Target, a Bacteroidota sensor of an ECF-type sigma factor: MRKLILLVGMVMFATATFAQSDTDYLEYSRSVLKAEKKAMVSEALMLNDSLGKIFWPLYNEFNEKLYAIESKNYEVILDYAANYEKMTDEKAEELWKAYHAAELERLKLMGTYFNKFKKALSAGTAVKYMQIENKIDVMIDASVALEIPLVEVKK

Starting design, an 86-residue minibinder: MSLQKRVLVKLFKTHFVFALMLFIYQAESQLGRVDGLDLGEEDKEERKRELRYRLRVFREAKAKLEASNDLKEMAEIMKPVEKVLQ

Modelled complex:
Amino acid sequence: MRKLILLVGMVMFATATFAQSDTDYLEYSRSVLKAEKKAMVSEALMLNDSLGKIFWPLYNEFNEKLYAIESKNYEVILDYAANYEKMTDEKAEELWKAYHAAELERLKLMGTYFNKFKKALSAGTAVKYMQIENKIDVMIDASVALEIPLVEVKK
Amino acid sequence: MSLQKRVLVKLFKTHFVFALMLFIYQAESQLGRVDGLDLGEEDKEERKRELRYRLRVFREAKAKLEASNDLKEMAEIMKPVEKVLQ
Repeated sequence: MRKLILLVGMVMFATATFAQSDTDYLEYSRSVLKAEKKAMVSEALMLNDSLGKIFWPLYNEFNEKLYAIESKNYEVILDYAANYEKMTDEKAEELWKAYHAAELERLKLMGTYFNKFKKALSAGTAVKYMQIENKIDVMIDASVALEIPLVEVKK
Repeated sequence: MSLQKRVLVKLFKTHFVFALMLFIYQAESQLGRVDGLDLGEEDKEERKRELRYRLRVFREAKAKLEASNDLKEMAEIMKPVEKVLQ
């Protein structure tokens, strides 16, 4: 626990010092939440050293891939926002397809790693971890959805 | 403010408000356990004082973030939190 709290502090220090653009601020916030999520998962699962040595490498692999998929979704959302005032049918379809593809990729990744976590630990512990991931995803998705207006194709 | 900027502000705020909620939960949990530690009374009071200070910093930052709409301002609001976590 103490080591993970120190990691969060180091990420905040290093990232905040070098923010240069609006997307740098977004990356800063993503990095801090990623580090704090790791601390929360550690506290919630309370794995012994033996199980931890198996779990944490899988966690890091999964989360590296998950972060990349999340990046695709943020790119779609920001592109939607940048094009909102001049939206066309073609662009709207392009953005929806990109969003849909990224969501399919995320669900497939979660299914794959649920099986790996189950095999390494137990079904109950794997479900608990997936529930933590889902709680975070739902909260962020809801907050962002409130800012995203329904599409209006250009007159 | 453009829609793009509003989305960026919302993402930044949401990520940090959630992180602060977790920091607060952890500090509150630790504070509740201090009396059970194998420490002298002076050491227990010092630990409680430190945790209450952390809680004040986290709660103030959370309130300020919720009231802000500027990315640079919000990054500065998080600096006292960064210092406490070091």

The site was mostly helical, spanning target residues D22 to M46, Y74 to Y84 and I136 to P149. The binder's first helix lay along it, with further contacts from the third. Changes were in the first helix unless noted. Nothing was measured experimentally: all structures and binding effects were computed. The starting design served as the first lead.

Trial 1 was F12Y/T14Y. F12 had rested against target Y25, Y28 and S29, and T14 against target I140 and S143. The bottom line was poorer predicted binding. Y12 lost target Y28 and Y14 lost target I140, suggesting that at least one of the larger side chains fitted badly.

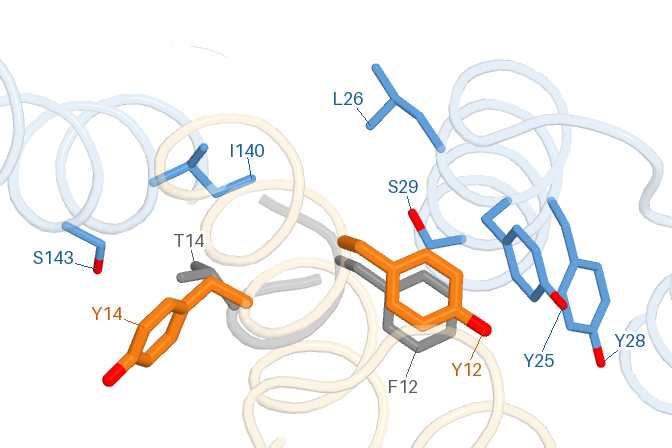
F12Y/T14Y near target Y25, Y28, S29, I140 and S143, with old side chains gray, new ones orange and target residues blue. Dashes in these pictures mark polar contacts in a single prediction; the text counts only contacts that most of the models share.

Trial 2 altered the binder by L11Q/L22F. L11 had touched target L26, Y74 and V144, and L22 target E36 and M40. The modelled grip loosened greatly. The binder shifted, Q11 traded target L26 for I140, and F22 left target E36 for E43 and A44. A polar amide among hydrophobic residues was a plausible cost, though the new ring may have contributed.

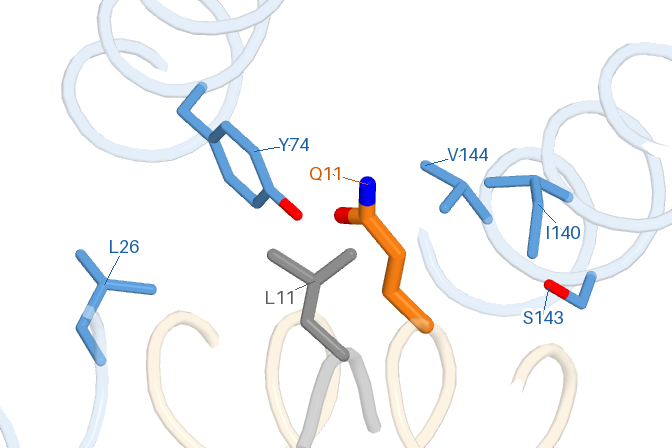
L11Q among target L26, Y74, I140 and V144.

Trial 3 was H15L. H15 had hydrogen-bonded to target S29 and Y74 while contacting R30, L33 and I140. With this change, the binder was expected to bind worse. Leucine kept most of the packing but made neither hydrogen bond, so those bonds probably mattered.

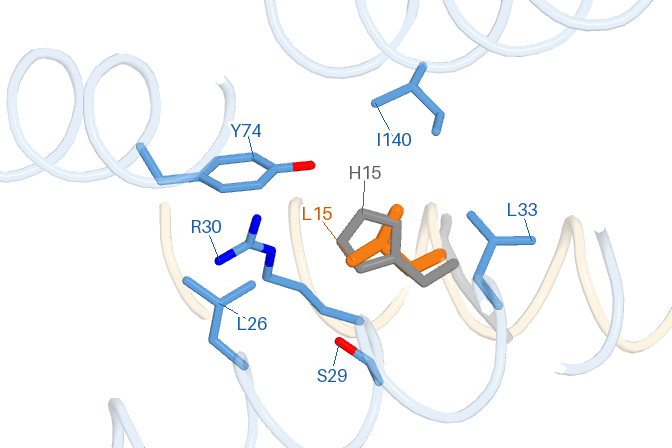
H15L among target S29, R30, L33, Y74 and I140.

Trial 4, H15L/Q26V, replaced the same histidine along with Q26, which had hydrogen-bonded to target E36. Per the model, the pair probably lowered affinity. L15 again lacked the hydrogen bonds, and V26 only grazed the target. Losing the histidine could have been enough to explain this.

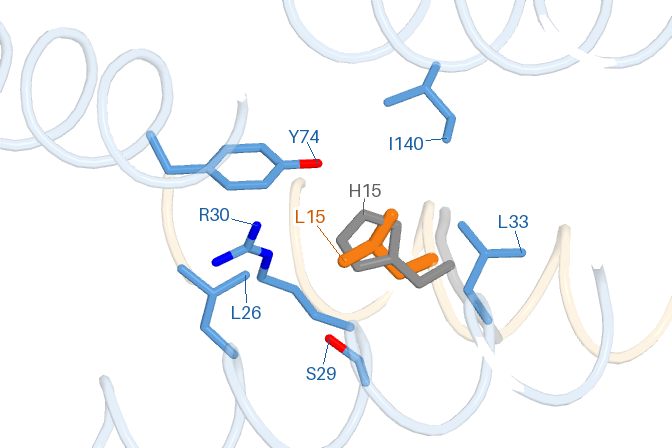
H15L with target L26, S29, L33 and Y74.

Trial 5 was L22M, at the leucine lying against target E36 and M40. What it produced was essentially unaltered predicted binding. Methionine kept both partners, apparently serving as a similar, flexible hydrophobic group.

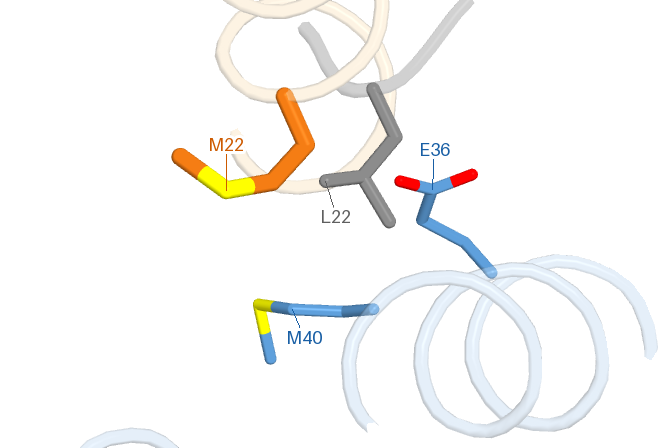
L22M beside target E36 and M40.

Trial 6 was T14L/Q86Y. T14 had contacted target I140 and S143, while Q86, at the binder's tail, had only brushed target L6 and F13. The predicted result was much poorer binding. Y86 remained marginal, L14 lost target S143, and neighbouring binder H15 lost packing against target Y74 and I140. The larger residue at 14 may have disturbed the histidine, although neither change was tested alone.

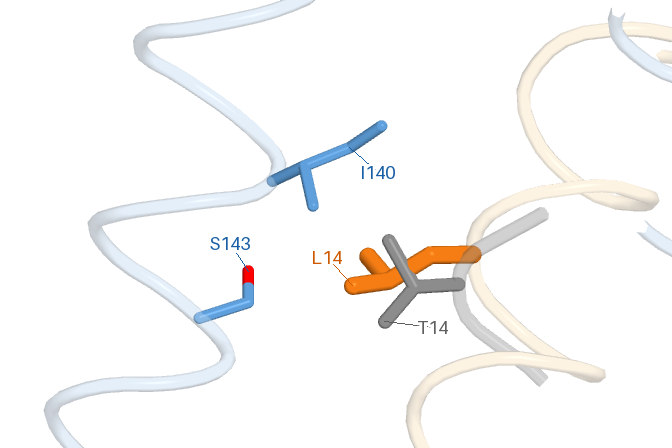
T14L beside target I140 and S143.

Trial 7 introduced L11F/L71F. L11 had sat among target L26, Y74 and V144, and third-helix L71 against target D22 and Y25. The computed hold on the target weakened. Both rings kept those partners and F11 added target I77 and I140, while binder A75 lost target Y25. The extra contacts may have reflected crowding more than fit.

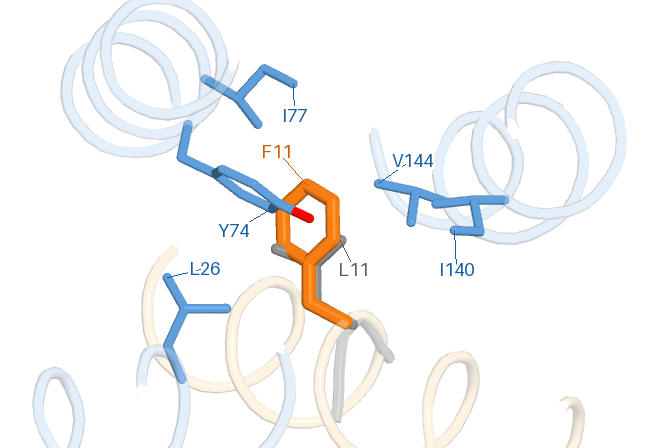
L11F among target L26, Y74, I77, I140 and V144.

Trial 8 was F18I, at a ring that had touched target L33, I136 and M139. With this change, the binder was predicted to bind better. I18 kept those partners and added target I140, while binder A19, M21 and Y25 reached target L33, M139 and M40, respectively. The smaller branched side chain probably let the helix settle, despite losses that included the hydrogen bond from binder H15 to target S29. This variant became the current lead.

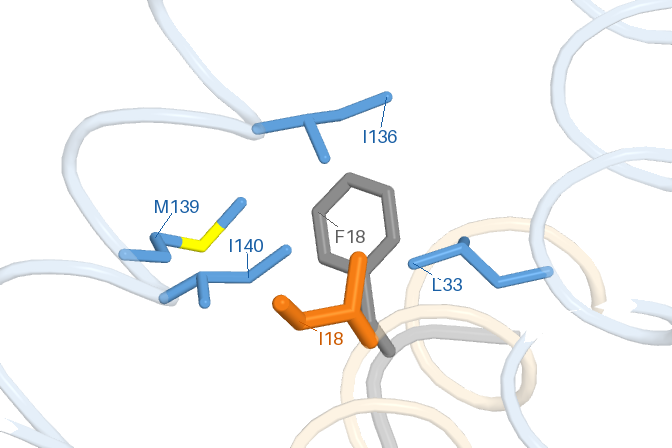
F18I among target L33, I136, M139 and I140.

Trial 9 was L8I/F12V. In the current lead, L8 had touched target D22, and F12 target Y25 and S29. According to the model, the pair probably boosted affinity. Those contacts remained, with I8 adding target L78 and V12 adding target L26. Compact branched residues seemed to suit these leucines, though the contributions could not be separated. Both changes were carried forward.

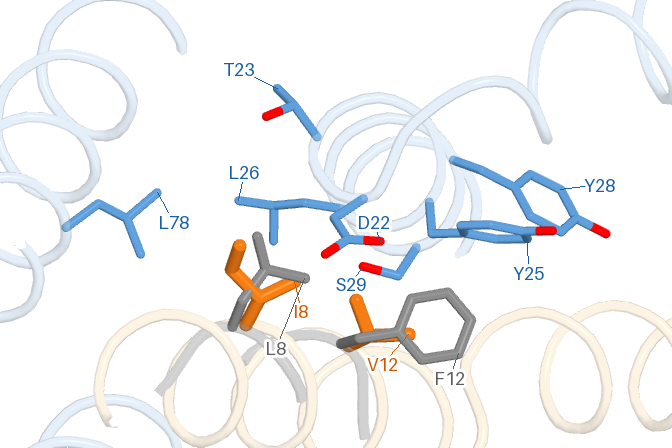
L8I/F12V near target D22, Y25, L26, S29 and L78.

Trial 10 was Q4R. Q4 had contacted target L78 and A81 and hydrogen-bonded to the L78 backbone. The change yielded about the same computed binding. R4 retained only target A81, suggesting that the hydrogen bond was dispensable. The current lead kept its glutamine.

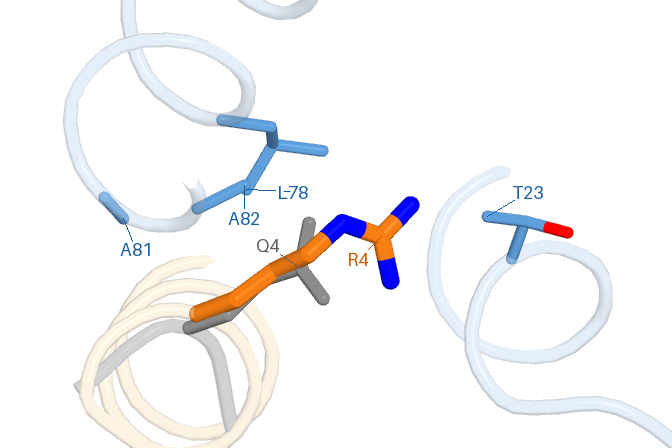
Q4R near target L78, A81 and A82.

Trial 11 was L22A/Q26V. L22 had touched target E36 and M40, while Q26 had touched target M40 and hydrogen-bonded to E43 and the A39 backbone. On balance, predicted binding was unaffected. A22 kept its partners and V26 lay against target E43. New contacts from binder Y25 and S29 to that glutamate may have offset the lost bonds. The pair was not retained.

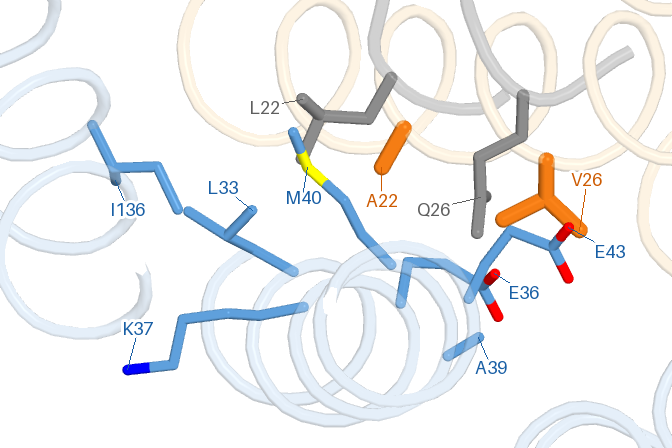
L22A/Q26V near target E36, A39, M40 and E43.

Trial 12 altered the binder by L11R/F16W. L11 had nestled among target L26, Y74 and V144, and F16 against target Y28, S29 and V32. The predicted grip became far looser. W16 kept its partners, but R11 lost target Y74. Placing a charge in hydrophobic surroundings seemed the likelier cause, though tryptophan's bulk could not be excluded.

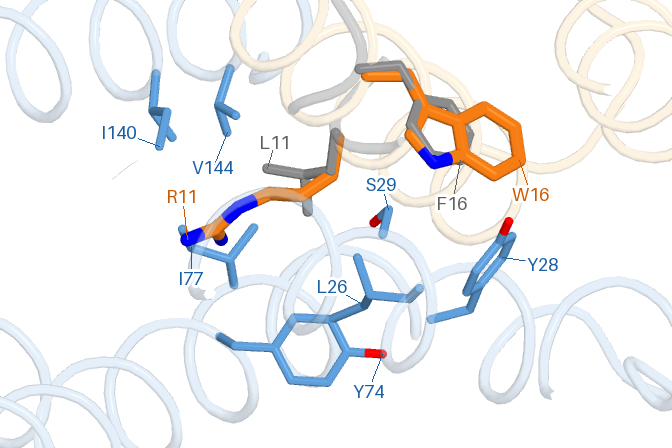
L11R/F16W near target L26, Y28, S29, Y74 and V144.

Trial 13 was I8E/A19G. I8 had contacted target D22 and L78, and A19 target L33. With both made, the binder was expected to bind much worse. Each new residue scarcely reached the target, and binder K5 lost its salt bridge to target D22. That aspartate may have repelled E8, while glycine removed a packing methyl group and may have destabilized the helix.

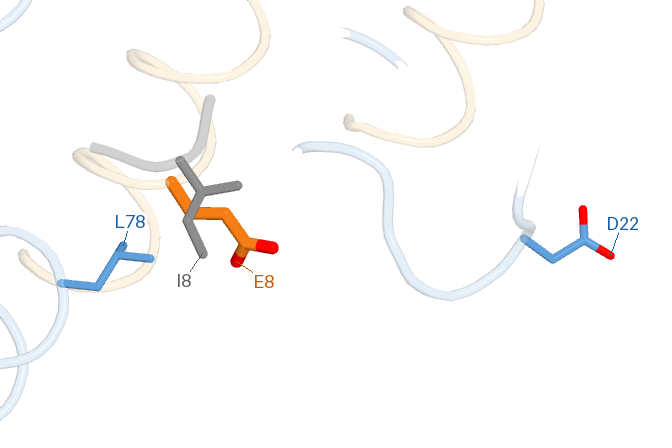
I8E near target D22 and L78.

Trial 14 was L22V/Y25V. Binder L22 and Y25 had both leaned on target M40, with L22 also meeting target E36. The model indicated that affinity probably fell. V22 kept its partners, but V25 made no lasting contact, and binder I18 lost target I136. Since position 22 had accepted alanine in another pair, removal of the tyrosine was a reasonable suspect, though two valines could also have weakened the helix.

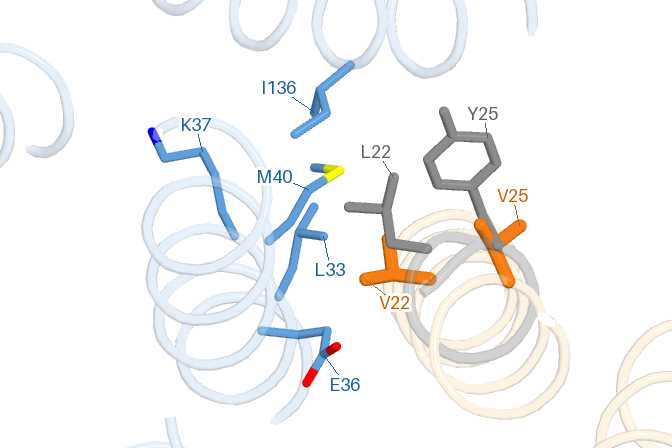
L22V/Y25V near target L33, E36, K37 and M40.

Trial 15 was F23L/Q26V. F23 had met target E36 through packing and a backbone hydrogen bond, and Q26 had engaged target A39, M40 and E43. What the pair produced was tighter predicted binding. The old residues' hydrogen bonds disappeared, but L23 still touched target E36, V26 rested on target M40 and E43, and binder S29 hydrogen-bonded to that glutamate. Smaller side chains may have seated this stretch better. Q26V had brought no gain in its other pairings, so F23L or the combination probably mattered. Both entered the current lead.

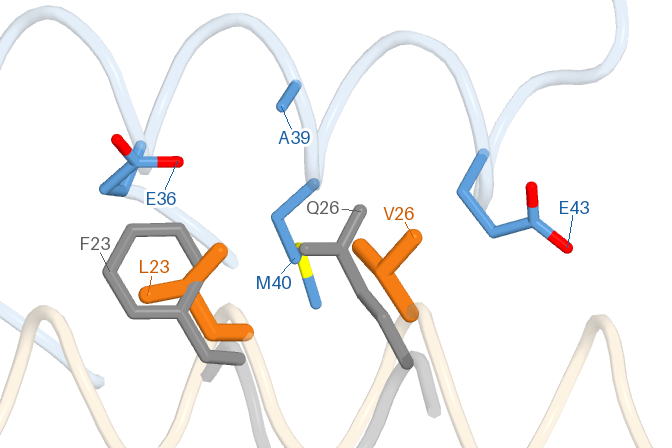
F23L/Q26V near target E36, A39, M40 and E43.

Trial 16 was F16Y/L23A. F16 had covered target Y28, S29 and V32, and L23 had touched target E36. The bottom line was little change in modelled binding. Y16 lost target Y28 and A23 hardly reached target E36, while binder H15 and L85 picked up target R30 and E36, respectively. These gains perhaps balanced the losses, and the current lead stood.

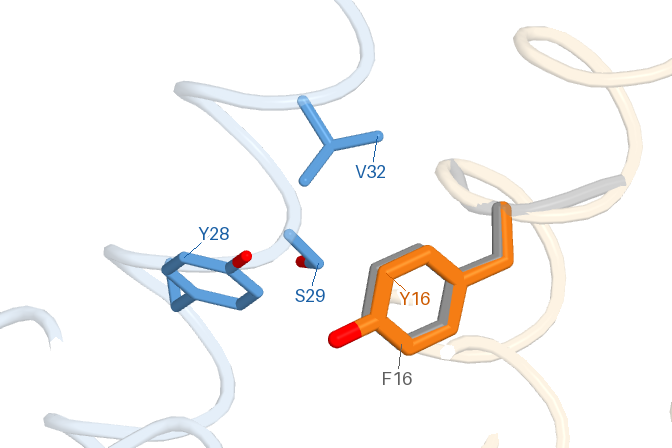
F16Y beside target Y28, S29 and V32.

Trial 17 introduced S29H/L71P. Binder S29 had hydrogen-bonded to target E43, and third-helix L71 had touched target D22 and Y25. The computed grip stayed about as it was. H29 touched target E43 without the bond, and P71 kept only target Y25. A salt bridge from binder R6 to target E147 may have compensated. Neither change was kept.

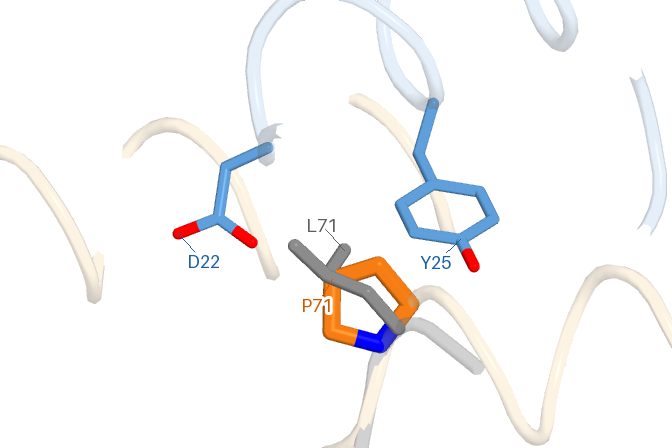
L71P near target D22 and Y25.

The best design overall carried L8I/F12V/F18I/F23L/Q26V and was predicted to bind far better than the start: MSLQKRVIVKLVKTHFVIALMLLIYVAESQLGRVDGLDLGEEDKEERKRELRYRLRVFREAKAKLEASNDLKEMAEIMKPVEKVLQ

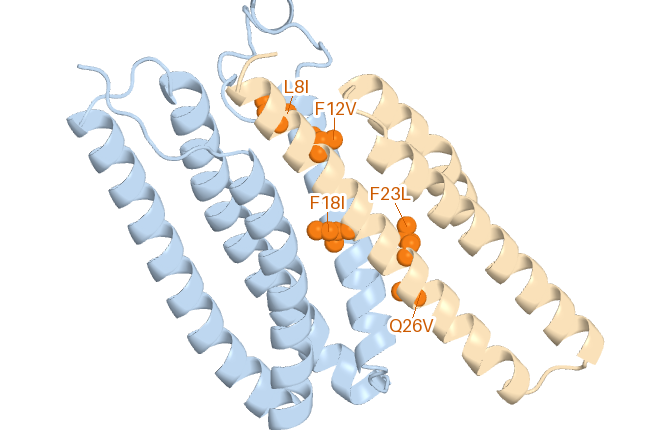
The final complex, with the target pale blue, the binder pale orange and side chains that differ from the start as orange spheres.

For this target, the predictions favored a long helix with mostly compact hydrophobic side chains: binder I8 against target L78, L11 among target L26, Y74 and V144, V12 against target Y25 and L26, and I18 against target L33, I136, M139 and I140. Amid these, they favored binder H15 for its hydrogen bonds to target S29 and Y74, with small T14 and A19 nearby. Farther along, they preferred binder L23 and V26 as a pair, with binder Y25 retained, facing target E36 to A44. Binder positions 4, 29 and 71 showed some tolerance, as did 22 for methionine or alanine.

The predictions disfavored leucine at binder position 15. On the less certain evidence of paired changes, they also argued against polar, charged or aromatic residues at 11, bulk at 14, an acid at 8 and glycine at 19. Overall, they tended to reward modest side chains that fitted over larger ones.